Shaping a minibinder against a bacterial DUF7079 protein

Much of this site on a bacterial DUF7079 domain-containing protein is greasy helical surface, made of leucine, methionine and aromatic rings, yet charged side chains and aspartate-bearing loops interrupt it. A binder has to cover the nonpolar parts without stranding polar groups away from water. Here a three-helix minibinder of 63 residues is altered round by round, each variant being compared with the baseline, the best design so far. All structures and binding effects are computed, not measured.

Target sequence: MAESPSHIMLEETVKFPIRQAVWSALSDLFLDTDVTLHYPGIIRVCALSPYSLKELEHILYREVAPVCGPNLFDVCGEWAGFDEQWLKEQILLQLNNSPNLWQRMKQHLAERMFNDYLAPHWQLLSAQIHSRRNNTLADKL

Starting binder: SEEERVRRAVLILARLNRRARRNGGLTPEEKAEFARAYRVFLRFLDESDPEAILLFVERHLRR

Backbone model:
């Protein structure tokens, strides 16, 4: 079981071109458009990342969704996608807090409100990420 | 009241989540409605003391 603590996000701000790419890819699930058009890019970025499926799920639900869910954009914002630098800054602000038990409870309540919104997307994406990784391994053998 | 407004927001979120499961997603208008209701709930969490939140959970968010 890959239970990496969020080592505060691979030492937070220092090592993160890969995590930043994953954040941006997953944020496409919150766009106003047909998000299935974004699935190939999401799958590619996530499959190439070093994160387990459980870690990717954590990144989606605990890092990206709390920032992007309340900011489902009006038409103009949704067409441009989330600004990558803004997204990084907001996620890092959230993660650099040291939440007490009460703040963690509030985070869980907020997460409950959109879990079912994300679940069908994540179920499909995680299966396809897994499949892509297996195909890449098979090609090398 | 504020509690009633938050309760309605949670009900909207529950309905839209059910529609998303059934339909494989939400329309743009439904996504906008979801976002507005979610912001109401987040504001409640941000502005309320712990006792008000726990009471709301007991009354409206039981399993």
């Amino acid at each position: 079981m890959a239970e990496s603590p969020s080592h505060i996000m691979l030492e937070e701000t220092v090592k993160f071109p890969i995590r930043q790419a994953v954040w941006s890819a997953l944020s496409d699930l919150f766009l106003d458009t047909d998000v299935t058009l974004h699935y190939p890019g999401i799958i590619r970025v996530c499959a190439l990342s070093p994160y387990s499926l459980k870690e990717l799920e954590h990144i989606l639900y605990r890092e990206v969704a709390p920032v992007c869910g309340p900011n489902l954009f009006d038409v103009c914002g949704e067409w441009a996608g989330f600004d990558e630098q803004w997204l990084k800054e907001q996620i890092l602000l959230q993660l650099n807090n040291s939440p007490n038990l009460w703040q963690r409870m509030k985070q869980h309540l907020a997460e409950r409100m959109f879990n079912d919104y994300l679940a069908p997307h994540w179920q499909l994406l995680s299966a396809q990420i897994h499949s892509r990784r297996n195909n890449t391994l098979a090609d090398k053998l | 009241s504020e509690e009633e407004r938050v309760r309605r927001a949670v009900l909207i979120l529950a309905r839209l989540n059910r529609r998303a499961r059934r339909n494989g997603g939400l329309t743009p208008e439904e996504k906008a409605e979801f976002a507005r209701a979610y912001r109401v709930f987040l504001r409640f969490l941000d502005e309320s003391d712990p006792e008000a939140i726990l009471l709301f959970v007991e009354r409206h968010l039981r399993r």

Round 1 makes P28L and A32Y in the binder's second helix, where neither original residue has a steady target contact. Against the baseline, the pair is predicted to make a better binder. L28 now rests against target D32, while Y32 hydrogen bonds to that aspartate and meets target F73. The larger side chains probably extend the interface, though their shares cannot be separated. Both are carried forward.

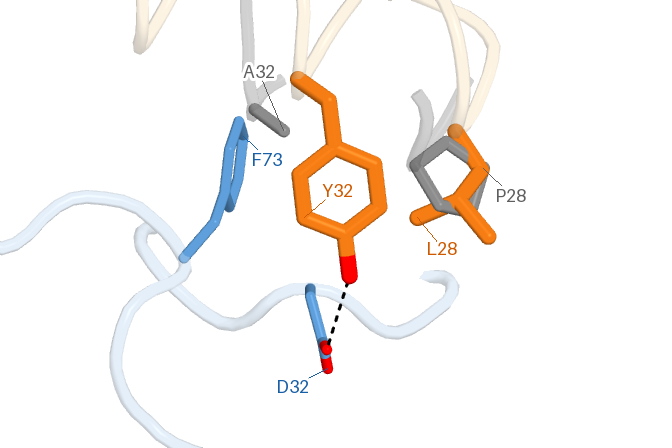
P28L and A32Y near target D32 and F73, with old side chains gray, new ones orange and target residues blue. Here and below, any dashes link polar atoms that lie close in one sampled model; only those that persist from model to model count as bonds in the text.

Round 2 tries V6A in the first helix, at a valine with no lasting hold on the target. The variant underperforms the baseline in predicted binding. Alanine makes no contact either, and binder Y38 gains one with target P70, so the contacts do not explain the loss. V6 stays.

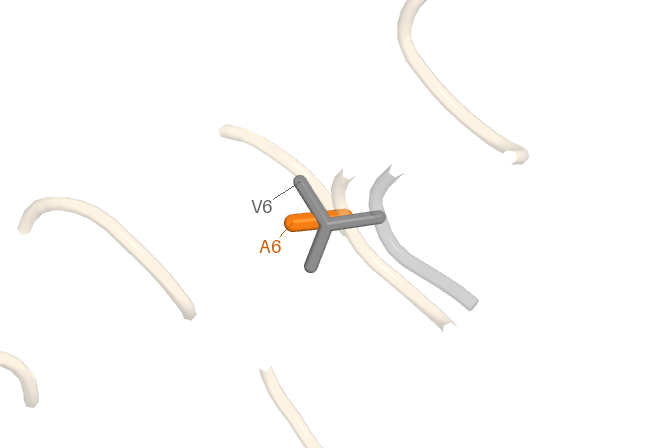
V6A, with no target residue close enough to be drawn.

Round 3 combines Y38F and L61M. Y38, in the second helix, lies against target G69, M113 and F114 and hydrogen bonds to the A110 backbone; L61, in the third, touches target M113. The predicted outcome is no real change in binding. F38 loses the hydrogen bond but adds nonpolar contact with P70 and A110, and M61 trades M113 for a backbone hydrogen bond to target R112. With smaller shifts elsewhere, gains and losses may cancel. The baseline stands.

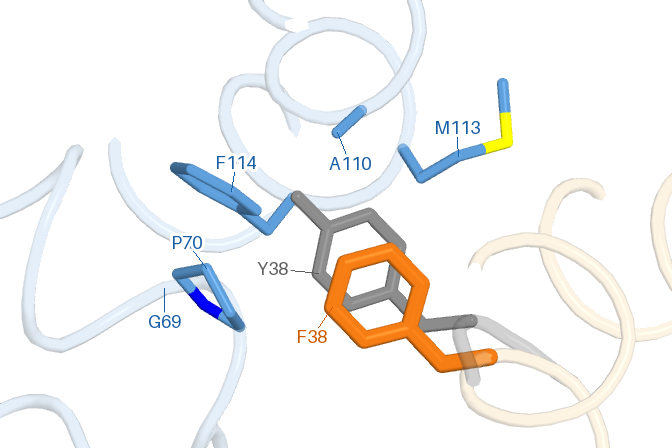
Y38F among target G69, P70, A110, M113 and F114.

Round 4 makes R21Y in the first helix, replacing an arginine that lies against target D116 and forms a salt bridge with it. The substitution is predicted to leave a far poorer binder. No reliable bound arrangement emerges. Tyrosine cannot supply the charge pair, and in this sequence nothing appears to compensate. R21 is kept.

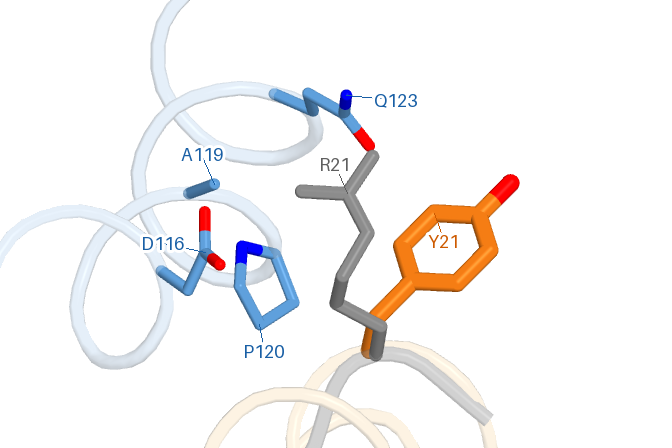
R21Y laid onto the earlier design's pose, near target D116, A119, P120 and Q123.

Round 5 pairs N17Y with L61A. N17, in the first helix, hydrogen bonds to the backbone of target M113 and Y117 and touches D116, while L61 covers M113. This variant falls far short of the baseline in predicted binding, and its position on the target is uncertain. A ring at 17 may crowd the target helix, and alanine at 61 offers less nonpolar surface; either could be responsible. Neither is retained.

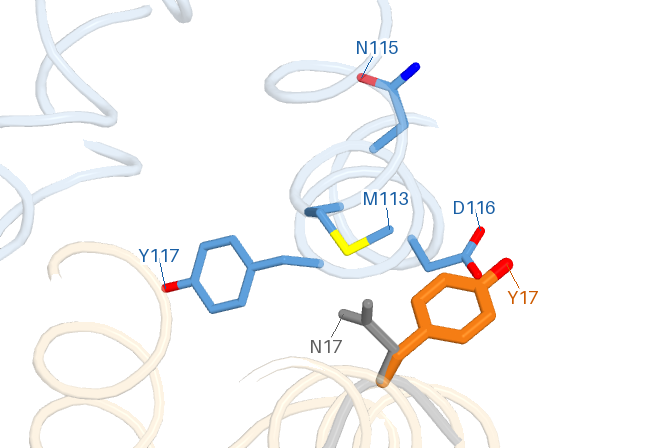
N17Y laid onto the earlier design's pose, beside target M113, N115, D116 and Y117.

Round 6 introduces K31Y and A35W in the second helix. K31 hydrogen bonds to the target T33 backbone and leans on F73, and A35 sits against target L72 and F73. The outcome is a large predicted loss of binding, with no dependable docking. Two bulky rings a turn apart may be more than the space around F73 can hold. The pair is dropped.

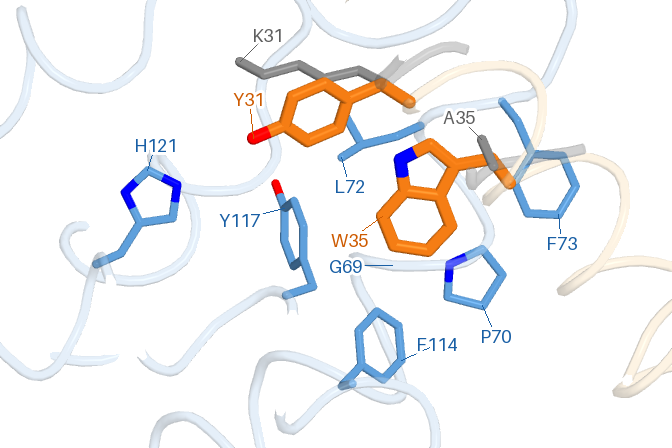
K31Y and A35W near target L72, F73, F114 and Y117.

Round 7 tries R21Q, at the arginine paired with target D116. Against the baseline, it is predicted to give a poorer binder. Glutamine still touches D116 but forms no salt bridge, and new contacts from binder A20 to target Y117 and binder Y38 to target A110 do not make up the difference. The charge seems useful in this arrangement, and R21 remains.

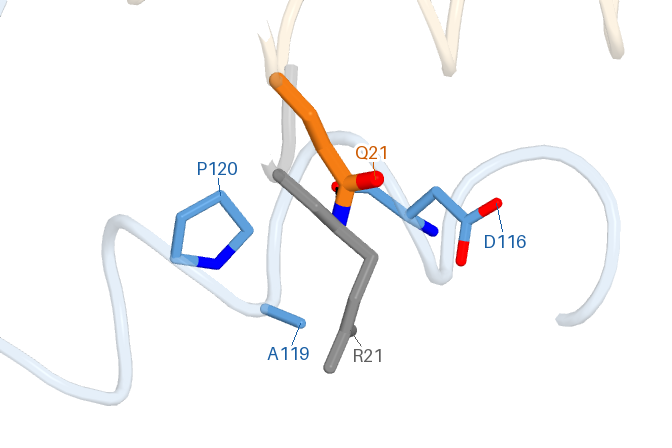
R21Q beside target D116, A119 and P120.

Round 8 makes N17G, removing the side chain that reaches target D116 and the backbone of M113 and Y117. The variant outperforms the baseline in predicted binding. G17 only grazes D116, while binder K31 gains contact with target Y117. Hydrogen bonds do not always repay the cost of taking polar groups out of water, and less bulk here may let the helices settle together more comfortably. N17G joins the baseline.

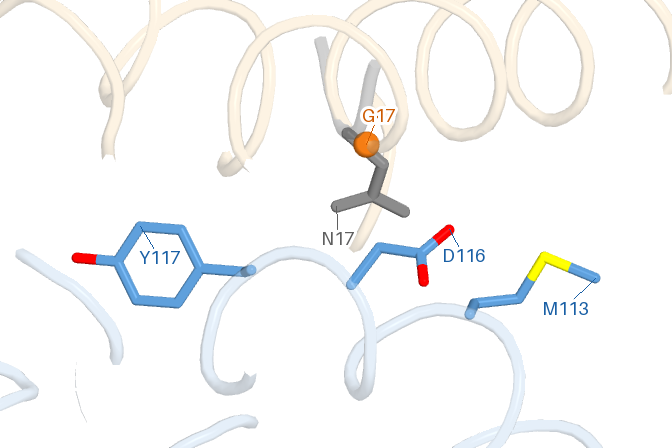
N17G facing target M113, D116 and Y117.

Round 9 tests R39M in the second helix, where arginine hydrogen bonds to the backbone of target L72. The result is a steep drop in predicted binding, and the complex cannot be modelled with confidence. Methionine is long but has no side-chain donor, so it probably leaves a backbone carbonyl without its partner. R39 stays.

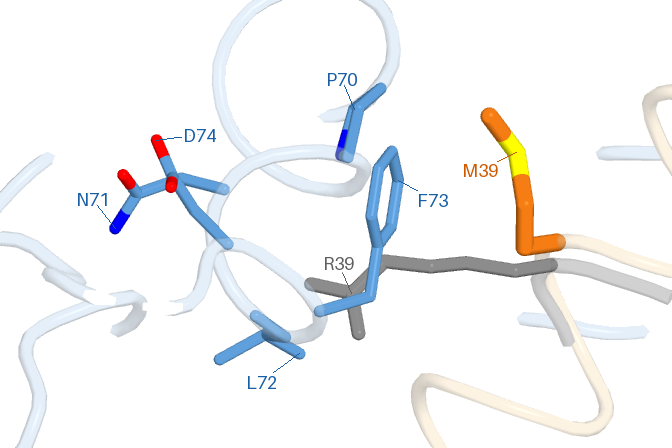
R39M beside the target stretch from P70 to D74.

Round 10 combines Y38D and F41M in the second helix. Y38 contacts target G69, A110, M113 and F114, and F41 covers target L109 and M113. Together the substitutions are predicted to make a much poorer binder, with no settled placement. Burying aspartate against nonpolar residues is a plausible cause, though losing the ring at 41 may also matter. Both are discarded.

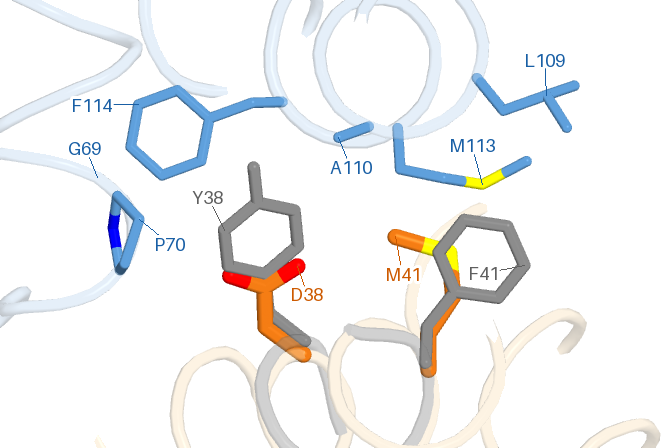
Y38D and F41M laid onto the earlier design's pose, near target L109, A110, M113 and F114.

Round 11 makes F34S, at a second-helix phenylalanine nestled against target F114 and Y117. The variant trails the baseline badly in predicted binding and finds no convincing pose. Small, polar serine would leave a gap in this aromatic cluster. F34 is kept.

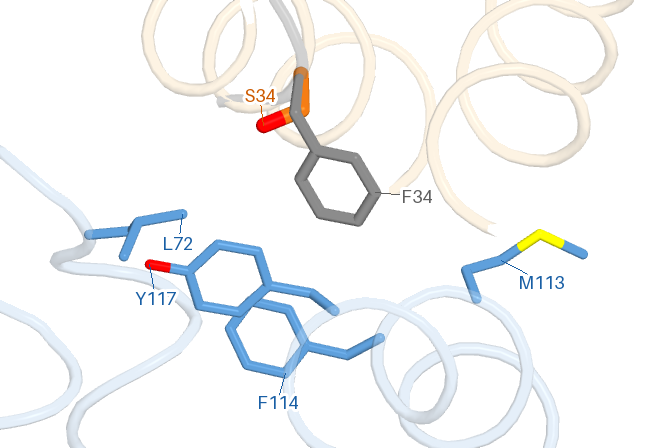
F34S laid onto the earlier design's pose, near target L72, M113, F114 and Y117.

Round 12 tries F34K, replacing the same partner of target F114 and Y117. The outcome is again a large predicted loss, with the binding geometry unresolved. Lysine has length but no flat face, and it brings a charge. Taken with serine, this suggests a need for broad nonpolar surface, and F34 remains.

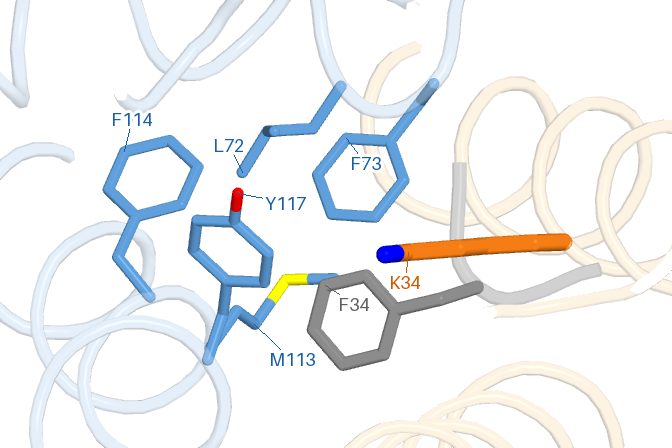
F34K among target L72, F73, M113, F114 and Y117.

Round 13 makes K31V. This lysine hydrogen bonds to the target T33 backbone and lies along F73 and Y117. Valine is predicted to leave a far poorer binder. It merely brushes Y117, while binder L26 loses its contact with that ring and binder Y32 loses its hydrogen bond to target D32. Lysine's long stem and polar tip seem to hold this whole edge in place, so K31 stays.

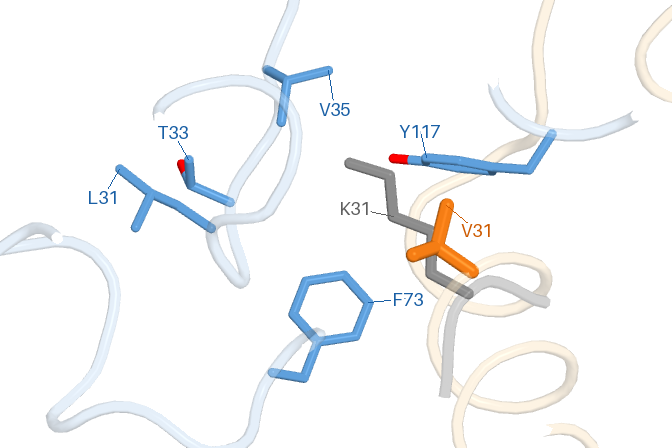
K31V near target L31, T33, V35, F73 and Y117.

Round 14 pairs Y38I with I53L. Y38 spans target G69, A110, M113 and F114, and I53, in the third helix, meets target W102 and K106. The variant greatly underperforms the baseline in predicted binding. I38 reaches only M113 and F114, and L53 keeps W102 but exchanges K106 for L109. Both remain hydrophobic, so shape is a likely issue, although blame cannot be assigned to either alone. The baseline is unchanged.

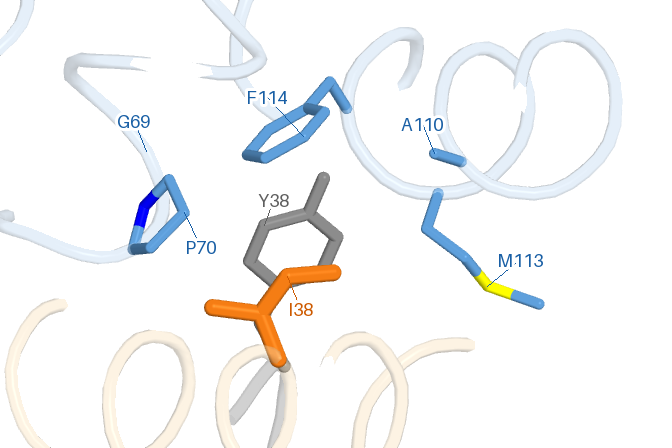
Y38I near target G69, P70, A110, M113 and F114.

Round 15 introduces L13H and A20S in the first helix. L13 rests on target M113, and A20 lightly contacts target D116, Y117 and P120. The outcome is a heavy loss of predicted binding, without a trustworthy pose. Both substitutions add polarity, and histidine may be a poor match for methionine, but its effect is not isolated. Neither is kept.

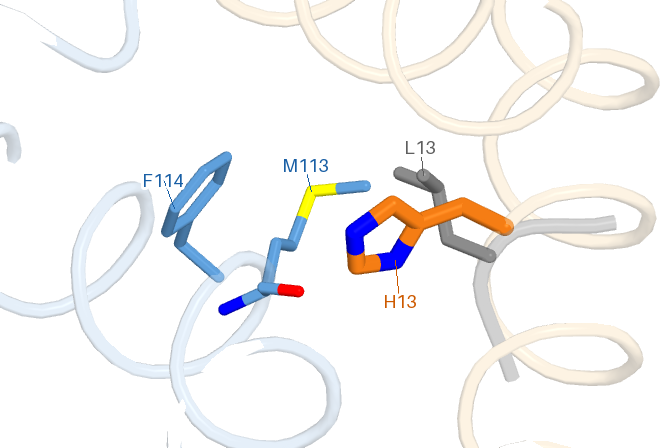
L13H beside target M113 and F114.

Round 16 combines P50V and I53L in the third helix. Both original residues lean on target W102, and I53 also touches K106. The pair is predicted to make a far poorer binder, whose placement is uncertain. Valine may alter the start of the helix, or leucine may fit less well; I53L appeared in the poorly ranked round 14 too, but again with a partner. Both are set aside.

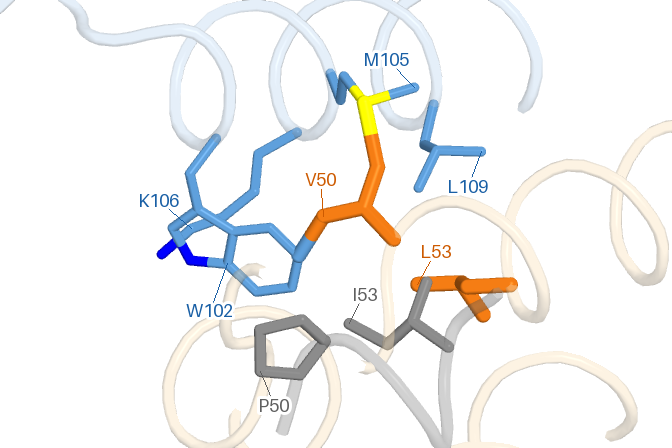
P50V and I53L near target W102, M105, K106 and L109.

Round 17 makes R21Y on the baseline that now carries G17, where R21 still forms its salt bridge with target D116. This variant far outperforms the baseline in predicted binding. The binder shifts, Y21 settles against target P120 and H121, and binder R18 takes over the salt bridge. Binder A20 gains target Y117 as L26 and K31 leave it, and K31 gives up its bond to target T33.

The only sequence difference from round 4 is N17G, so the value of tyrosine depends on that earlier change. Glycine plausibly makes room for a pose in which the ring finds new surface while D116 keeps a partner. R21Y is carried forward.

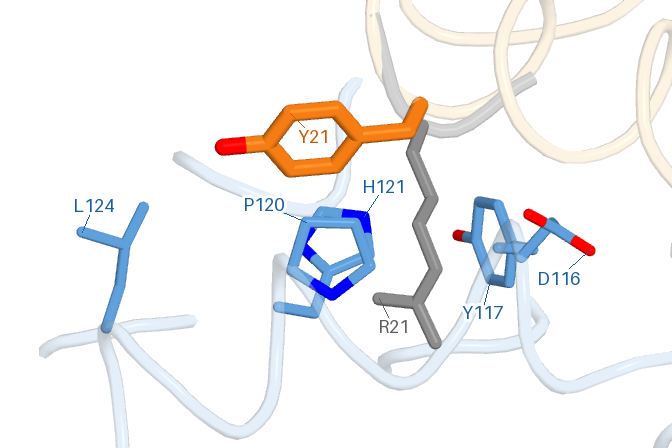
R21Y near target D116, Y117, P120, H121 and L124, with the old binder laid onto the new pose.

Round 18 tests I53E, at the isoleucine that now touches target W102. The outcome is a large predicted loss of binding, and no clear complex forms in the model. A carboxylate is probably a poor substitute for hydrocarbon against the tryptophan, even with target K106 nearby. I53 is retained.

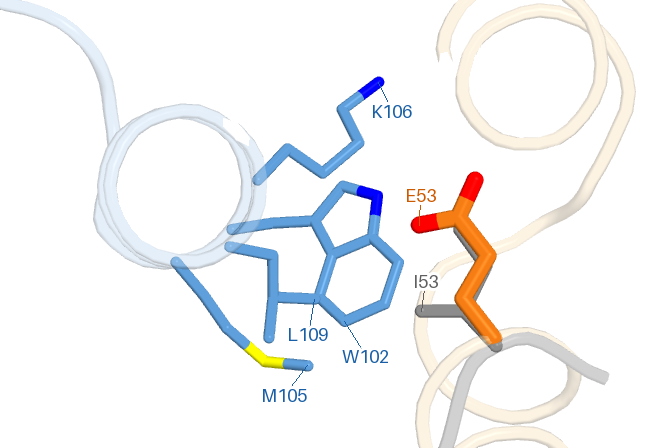
I53E laid onto the earlier design's pose, near target W102, M105, K106 and L109.

The best design comes from round 17 and carries N17G, R21Y, P28L and A32Y. It is predicted to bind far better than the start, with a confidently modelled interface.

Final binder: SEEERVRRAVLILARLGRRAYRNGGLTLEEKYEFARAYRVFLRFLDESDPEAILLFVERHLRR

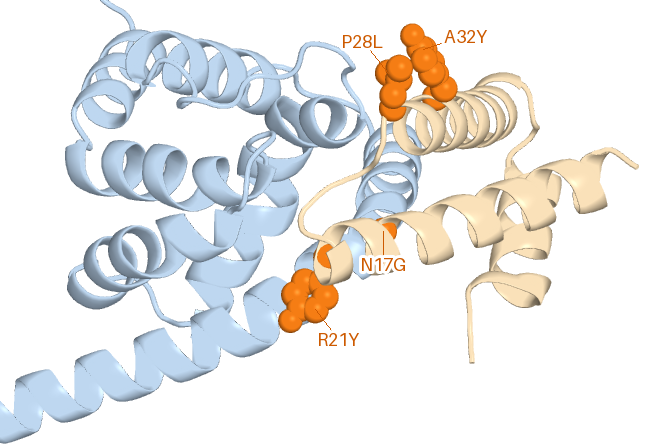
The final complex, with the target pale blue, the binder pale orange and side chains that differ from the start as orange spheres.

The predictions favor a continuous nonpolar face on the binder. Aromatic rings at 34 and 38 cover target F73 and F114, binder V10, L13, Y38 and F41 surround target M113, and binder F41, L45 and V57 meet target L109. Binder P50, I53 and L54 gather at target W102. A small A35 lies against target F73, while binder L28 and Y32 end up on target V75.

Around that face, the predictions favor long polar side chains: K31 reaching target D32 and the D74 backbone, arginine at 39, and a positive partner for target D116, finally supplied by R18. Tyrosine at 21 suits target P120 and H121, but only in the design with glycine at 17. The changes to avoid are charged or small polar residues at the nonpolar contacts, short or nonpolar replacements for K31 and R39, and paired bulky rings at 31 and 35.